Interviewer: The target is a bacterial type II toxin-antitoxin system RelE/ParE family toxin: MERLPKVVHNRISNRILSLENNPRPKGAKKLSARDEYRLRVGNYRILYTVSDSESAVTIIAVGHRREVYR

The starting nanobody, numbered sequentially, is: QVQLVESGGGLVQAGGSLRLSCAASGRTSSLLAVGWFRQAQGKEREFVATIVFIIDKTYYTNSVKGRFTISRDDATNTVYLQMNSLKPEDTAIYYCAAAKRFTPRLYSEVSKYDYWGQGTQVTVSS

Structure prediction before any mutation:
Amino acid sequence: MERLPKVVHNRISNRILSLENNPRPKGAKKLSARDEYRLRVGNYRILYTVSDSESAVTIIAVGHRREVYR
Amino acid sequence: QVQLVESGGGLVQAGGSLRLSCAASGRTSSLLAVGWFRQAQGKEREFVATIVFIIDKTYYTNSVKGRFTISRDDATNTVYLQMNSLKPEDTAIYYCAAAKRFTPRLYSEVSKYDYWGQGTQVTVSS
């Protein structure tokens, strides 16, 4: 797994951890009817899904906007 | 398309130390987390520790906190489990596991890990 630049990494980490308590924050873009979402952090994207039945979010991918297609 | 190979197991006296290695090969850039599970004879596979690359965070089961440390070497695609102050209760087959997706709330669930190694035996004698 490649490491993100450190300063961006901290911002992304904080956003990912906050999703546990607020899975559909303002700024999250719903990508499909299956509760798939995209959240922007600067030039980076966090792709994730929400499972209300598990009360959990699942991170699918994190990467620069040129490398993340959704 | 990820292969995981554990090594470093063996027989050690109580109070001793071992370092387990998990070498990953194949499409390792897709992995978000790598962790360790263990299975004692007659028991279910249980969570030990995981390192989550995307948030640079480590998680441990309570019984190993302060004694075990998980770490990684990105240059060699290897994750380590340093096991100190070993107890007979730590005797088990230790499995490396890797996840393509990561669910923070469920970091300890076996079903959330996609790839598994064949295991390495750790035996701690009294």
């Amino acid at each position: 797994m490649e490491r993100l630049p450190k300063v961006v990494h901290n911002r992304i980490s904080n956003r990912i951890l906050s999703l546990e308590n607020n899975p559909r924050p303002k700024g999250a873009k719903k990508l499909s009817a299956r509760d798939e979402y995209r959240l922007r952090v600067g030039n980076y994207r966090i792709l994730y899904t929400v499972s209300d039945s598990e009360s959990a979010v699942t991170i699918i991918a994190v990467g620069h906007r040129r490398e993340v297609y959704r | 398309q990820v292969q995981l190979v554990e090594s470093g197991g063996g027989l050690v006296q109580a109070g001793g130390s071992l370092r387990l290695s998990c070498a990953a090969s194949g499409r390792t850039s897709s992995l978000l987390a790598v962790g360790w599970f263990r299975q004692a004879q007659g028991k279910e596979r249980e969570f030990v520790a995981t390192i989550v690359f995307i948030i640079d965070k480590t998680y441990y089961t309570n019984s190993v906190k302060g004694r075990f440390t998980i770490s990684r070497d990105d240059a060699t695609n290897t994750v380590y489990l340093q096991m100190n102050s070993l107890k007979p209760e730590d005797t088990a087959i230790y499995y490396c596991a890797a996840a393509k997706r990561f669910t923070p709330r469920l970091y300890s669930e076996v079903s959330k890990y996609d790839y598994w190694g064949q295991g390495t035996q750790v035996t701690v004698s009294s």

Designer: All structures and binding outcomes here are predictions from modelled complexes, not measurements.

Interviewer: The first trial gives the nanobody isoleucine in place of Leu31, which grazes the target's Met1, and asparagine in place of Leu106, which rests against its Glu54.

Designer: Predicted affinity is lower. Neither replacement keeps a steady contact, so lost packing may be responsible.

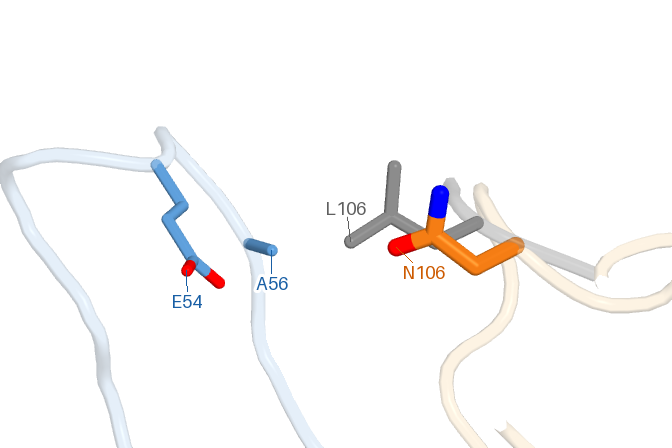
Asparagine in place of Leu106 near target Glu54 and Ala56, with the old side chain gray, the new orange and target residues blue. These views use one predicted model apiece and draw its polar contacts as dashes; the text goes by what most predictions agree on, which may be fewer bonds.

Interviewer: What about tyrosine in place of Ile55, which lies against the target's helical Ser13 and Ile16, and serine in place of Pro104, which meets its Glu20 and Val57? Phenylalanine replaces Leu31 and histidine Leu106.

Designer: The modelled interface deteriorates sharply. Tyr55 reaches target Leu17 and Ser104 hydrogen-bonds to Glu20, but packing on Val57 and Val62 disappears. The new contacts probably cannot replace that hydrophobic cover.

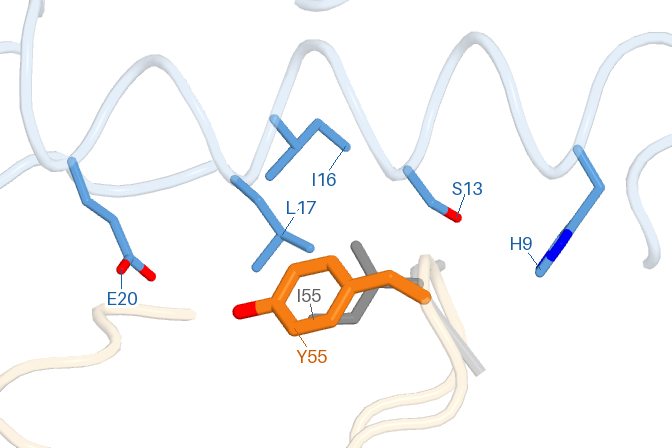
Tyrosine in place of Ile55, near target Ser13, Ile16 and Leu17.

Interviewer: Suppose we put leucine in place of Ile54, which covers the target's Ile16, Ile59 and Val62, with serine replacing Ile55, glutamine Tyr59 and valine Pro104?

Designer: That is predicted to diminish binding greatly. Of those target residues Leu54 keeps only Val62, while little Ser55 loses Ile16, likely leaving the nonpolar patch underfilled.

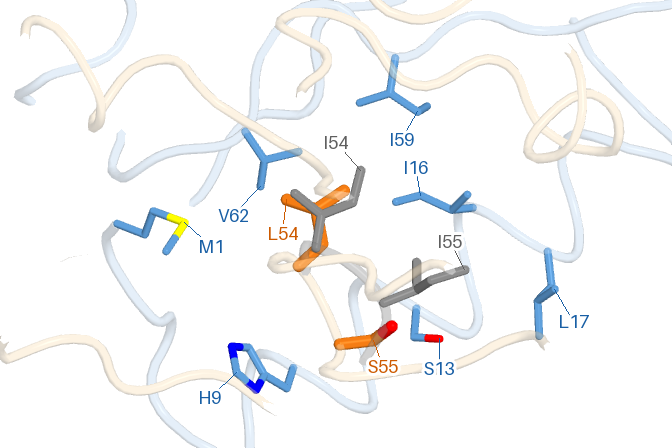
Leucine in place of Ile54 and serine in place of Ile55, near target Ile16 and Val62.

Interviewer: And valine in place of Ile54, with serine replacing Tyr59, which brushes target Leu17, tyrosine replacing Pro104 and arginine Leu106?

Designer: It is expected to hurt. Salt bridges form with the target's Glu20 and Glu54, but packing on its His9 and Ala56 goes. No single mutation can be blamed.

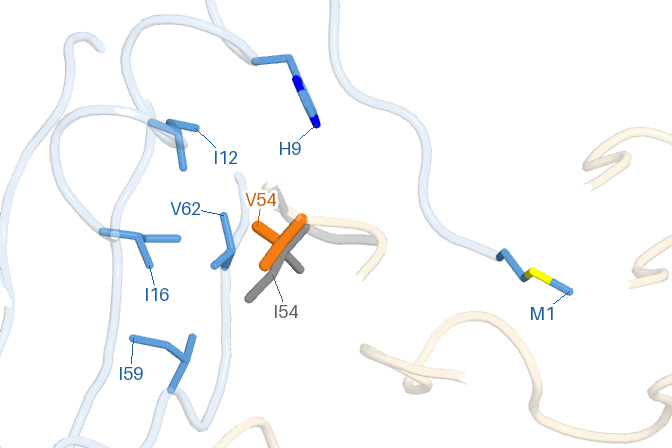
Valine in place of Ile54, near target Ile16, Ile59 and Val62.

Interviewer: Next is glycine in place of Arg105, which hydrogen-bonds to target Glu20 and Ser55, and in place of Leu32, which contacts target Ile59. Leucine replaces Lys100 and lysine Pro104.

Designer: Predicted affinity is far lower, and no reliable complex emerges. The glycines remove two contacting side chains and may loosen their loops.

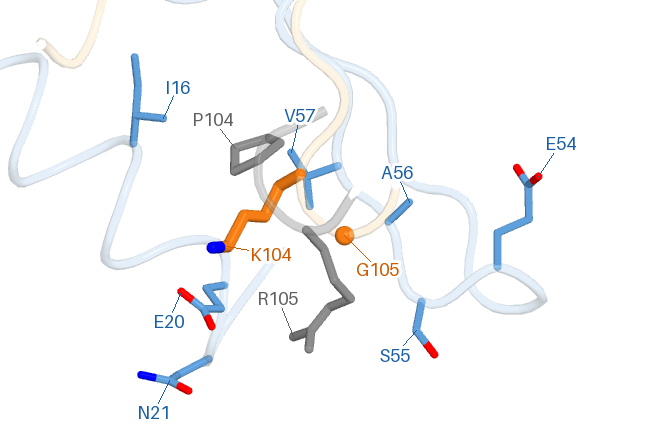
Lysine in place of Pro104 and glycine in place of Arg105, near target Glu20 and Ser55.

Interviewer: How about aspartate in place of Phe53, which sits on the target's Met1, with threonine replacing Ile54, tyrosine Phe102 and serine Arg105?

Designer: The modelled interface deteriorates badly. Asp53 and Thr54 only skim the target, and both lose their backbone hydrogen bonds to His9. Polar groups probably suit this greasy surface poorly.

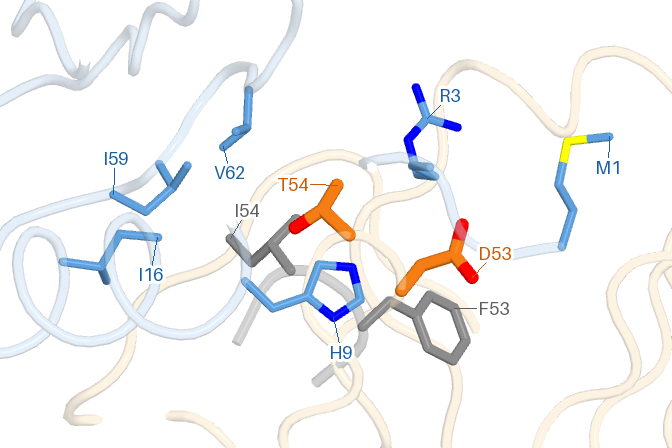
Aspartate in place of Phe53 and threonine in place of Ile54, near target Met1 and His9.

Interviewer: What of leucine in place of both Arg105 and Phe102, whose backbone pairs with the target's strand at Ile59?

Designer: That is expected to hurt considerably. Leu102 preserves the pairing, whereas Leu105 merely leans on target Glu20. Losing arginine's charge and hydrogen bonds is the likelier cause.

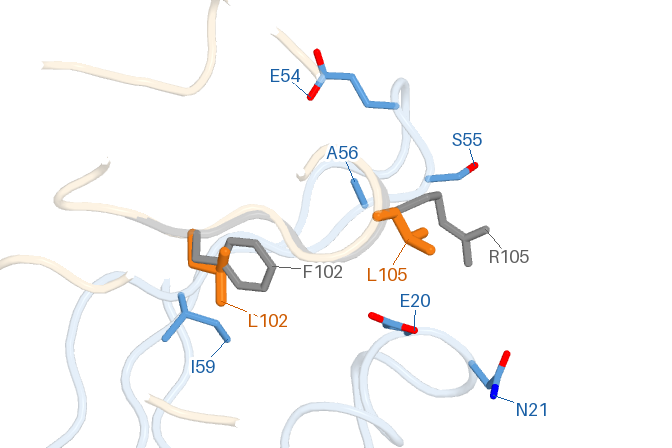
Leucine in place of Phe102 and Arg105, near target Ile59 and Glu20.

Interviewer: Now take arginine in place of Ser30, which has no steady contact, and threonine in place of Arg101, which lies across target Thr58 and Ile60.

Designer: The pair is predicted to boost binding and becomes the working design. Arg30 hydrogen-bonds to the backbone of target Arg70, Thr101 keeps Thr58, and Phe102 settles against Ile59. Arginine's reach plausibly adds an anchor, though either mutation could matter.

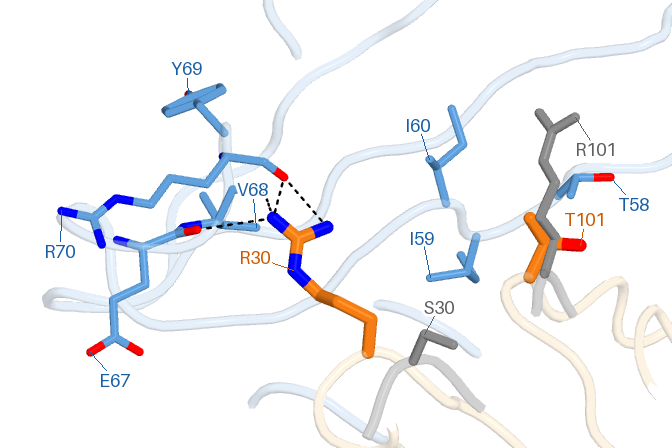
Arginine in place of Ser30 and threonine in place of Arg101, near target Arg70 and Thr58.

Interviewer: From there, what about valine in place of Leu32 and Thr101, which touch target Ile59 and Thr58 respectively, with asparagine replacing Ser29 and phenylalanine Arg105?

Designer: Predicted affinity falls steeply, with no dependable pose. Shortening position 32 and removing the charge at 105 are both suspects.

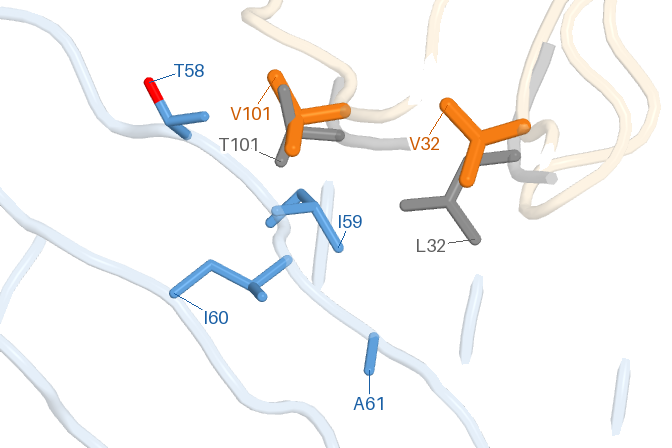
Valine in place of Leu32 and Thr101, near target Thr58 and Ile59.

Interviewer: And lysine in place of Thr103, which hydrogen-bonds to target Thr58, with proline replacing Phe102 and leucine replacing Ile55 and Arg105?

Designer: This is expected to hurt severely, and the model finds no convincing arrangement. Proline lacks a backbone amide hydrogen, so it may break the strand pairing.

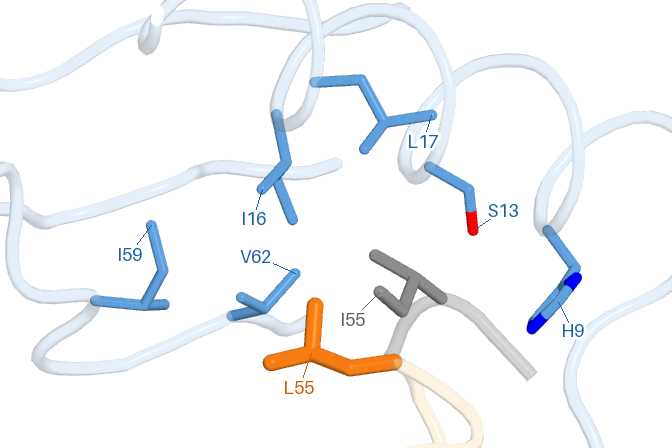
Leucine in place of Ile55, near target Ser13 and Ile16.

Interviewer: Consider lysine in place of Pro104, still against target Glu20 and Val57, and of Arg105, now bonded to target Glu54's backbone. Valine replaces Ile54 and tyrosine Phe102.

Designer: The modelled interface improves, so all four enter the working design. Lys104 rests on target Glu20, Lys105 bonds to Ser55's backbone, and Tyr102 maintains the strand pairing. Retaining positive charge by this acidic region may help, but three of these mutations also appear in poorer designs, so context matters.

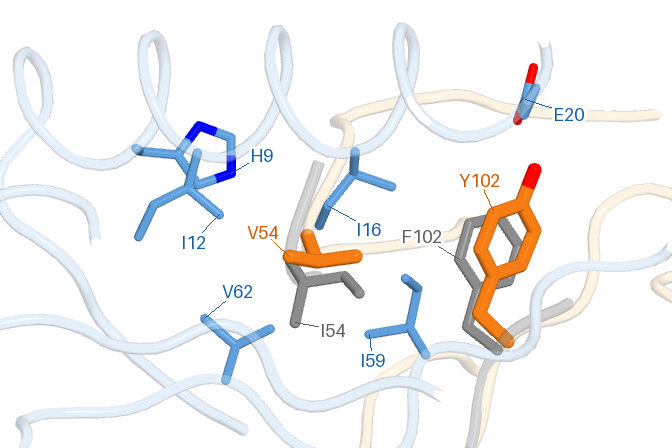
Valine in place of Ile54 and tyrosine in place of Phe102, near target Ile16 and Ile59.

Interviewer: What about isoleucine in place of Lys104, beside target Glu20, with serine replacing Arg30, arginine Lys105 and aspartate the noncontacting Ser111?

Designer: Predicted affinity is about the same, so the working design stands. Ile104 reaches target Ile16 and Val57, and Arg105 forms a salt bridge with Glu20. Losing Arg30's hydrogen bonds may cancel those gains.

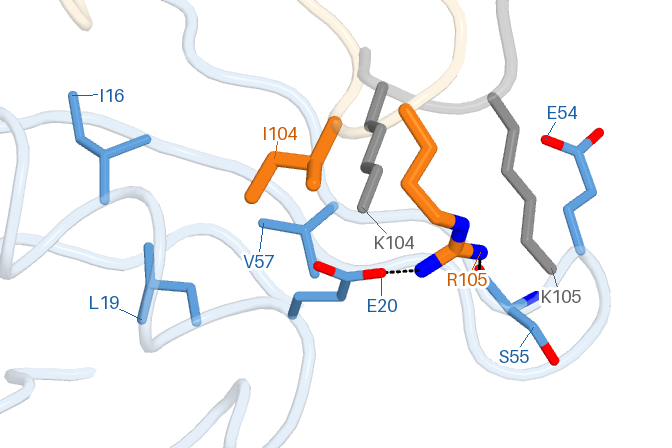
Isoleucine in place of Lys104 and arginine in place of Lys105, near target Ile16, Glu20 and Val57.

Interviewer: Then comes proline in place of Tyr102, paired with target Ile59, and aspartate in place of Ser29, backbone-bonded to target Glu2. Serine replaces Leu32 and asparagine Thr103.

Designer: The changes are predicted to diminish binding drastically, leaving no trustworthy pose. Again, proline and a smaller residue at 32 may undermine the hold on target Ile59.

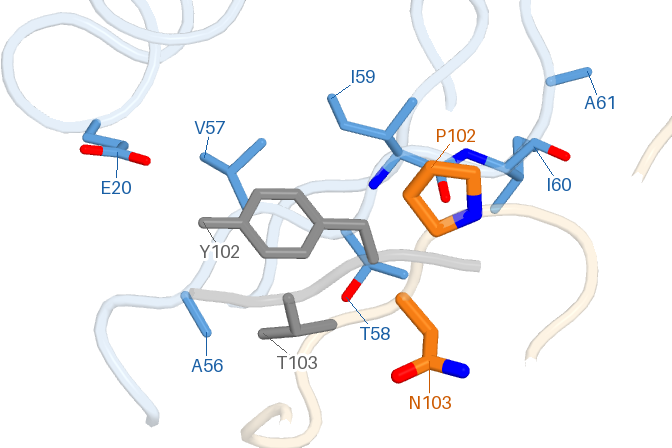
Proline in place of Tyr102 and asparagine in place of Thr103, laid onto the working design's pose near target Thr58 and Ile59.

Interviewer: How does tyrosine in place of Arg30 fare, given arginine's bonds to the backbone of target Glu67 and Arg70? Methionine replaces Leu31, valine Lys100 and histidine Thr101.

Designer: The modelled interface deteriorates markedly. Tyr30 only rests against target Arg70, His101 loses Thr58, and Ser29 releases Glu2. The missing hydrogen bonds probably contribute.

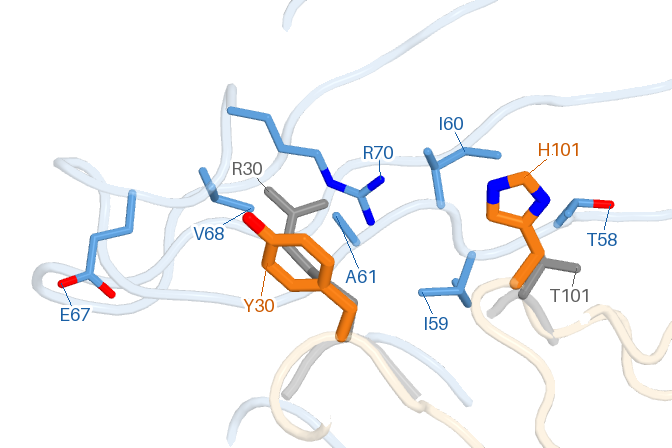
Tyrosine in place of Arg30 and histidine in place of Thr101, near target Arg70 and Ile60.

Interviewer: What about leucine in place of Lys104, which packs only on target Glu20, and methionine in place of Phe53, against target Met1? Glycine replaces Glu109 and alanine Val110, neither in steady contact.

Designer: Predicted affinity is higher, making this the working design. Leu104 nestles among the target's Ile16, Leu19, Glu20, Val57 and Ile59 and pairs with Val57's backbone, while Lys105 gains a salt bridge to Glu20. Filling this largely hydrophobic pocket between helix and strand is the likeliest explanation, though the mutation is not isolated.

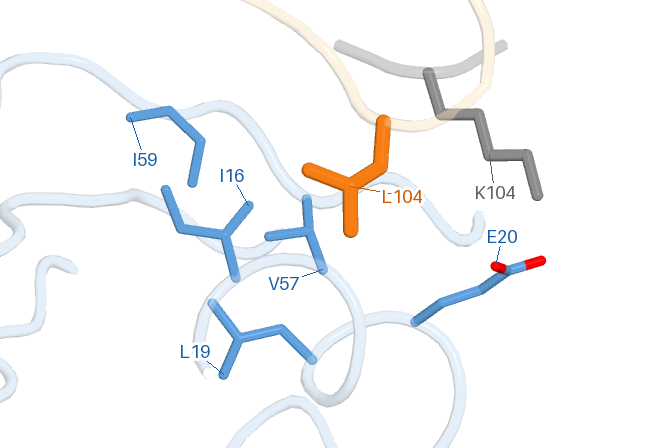
Leucine in place of Lys104, near target Ile16, Leu19, Val57 and Ile59.

Interviewer: And asparagine in place of Asp56, against target His9, with glutamine in place of Thr103, bonded to target Thr58?

Designer: Predicted binding is essentially unchanged, and neither is kept. Asn56 still meets target His9, while Gln103 trades the hydrogen bond for packing on Ala56, suggesting that bond is replaceable.

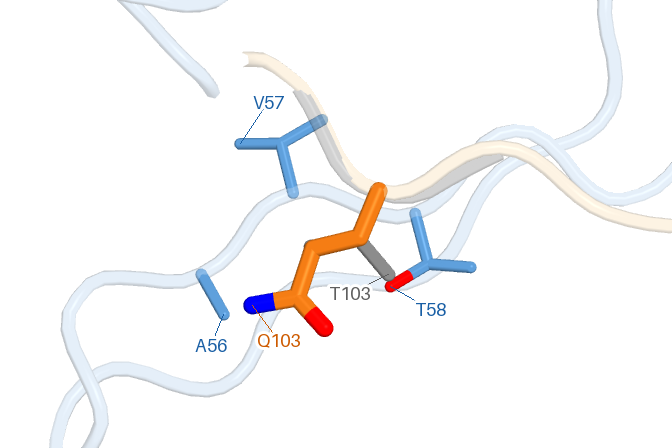
Glutamine in place of Thr103, near target Ala56 and Thr58.

Interviewer: What about isoleucine in place of Leu104 in that pocket, with serine replacing Arg30, phenylalanine Met53 and glycine the noncontacting Ser108?

Designer: It is expected to hurt. Ile104 misses target Leu19 and Ile59, perhaps because it branches closer to the backbone, and Ser30 loses the bond to Arg70. Either loss could matter.

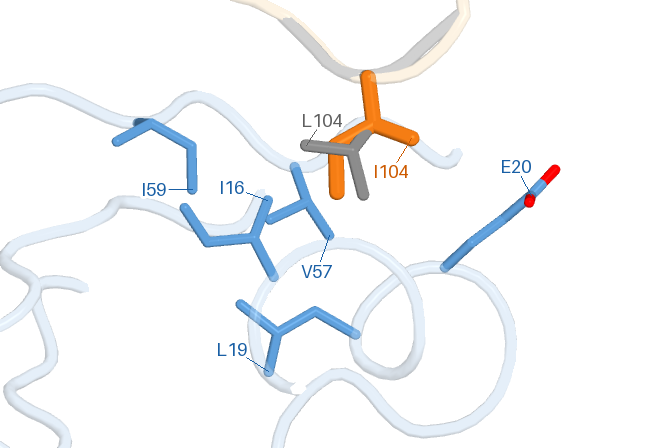
Isoleucine in place of Leu104, near target Leu19 and Ile59.

Interviewer: Which design is best overall?

Designer: The working design with Leu104, whose predicted binding is far better than the start's: QVQLVESGGGLVQAGGSLRLSCAASGRTSRLLAVGWFRQAQGKEREFVATIVMVIDKTYYTNSVKGRFTISRDDATNTVYLQMNSLKPEDTAIYYCAAAKTYTLKLYSGASKYDYWGQGTQVTVSS

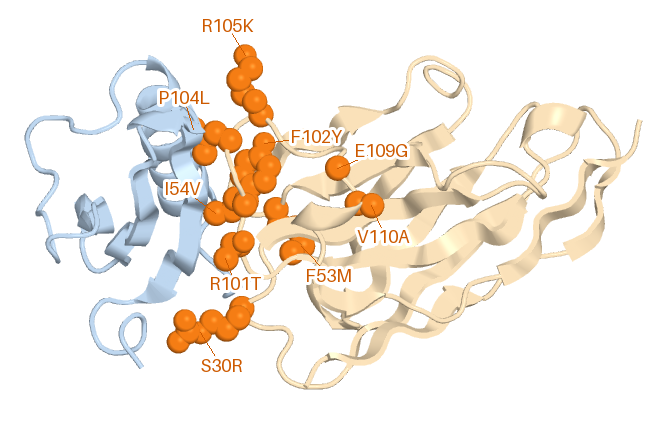
The final complex, with the target pale blue, the binder pale orange and side chains differing from the start as orange spheres.

Interviewer: What does this target want from a binder?

Designer: The predictions favor backbone pairing from binder positions 102 and 104 to the target's Ile59 and Val57, and from the first binding loop to its Met1 and Glu2. They favor nonpolar side chains at binder positions 32 and 53 through 55, covering target Met1, Ile16, Ile59 and Val62. Leucine appears to suit 104, lysine or arginine 105 beside target Glu20, and arginine 30 near the target's tail. They disfavor proline at 102, shrinking Leu32, polar residues at 53 through 55, and uncharged residues at 105, although all these preferences come from mutations made in combination.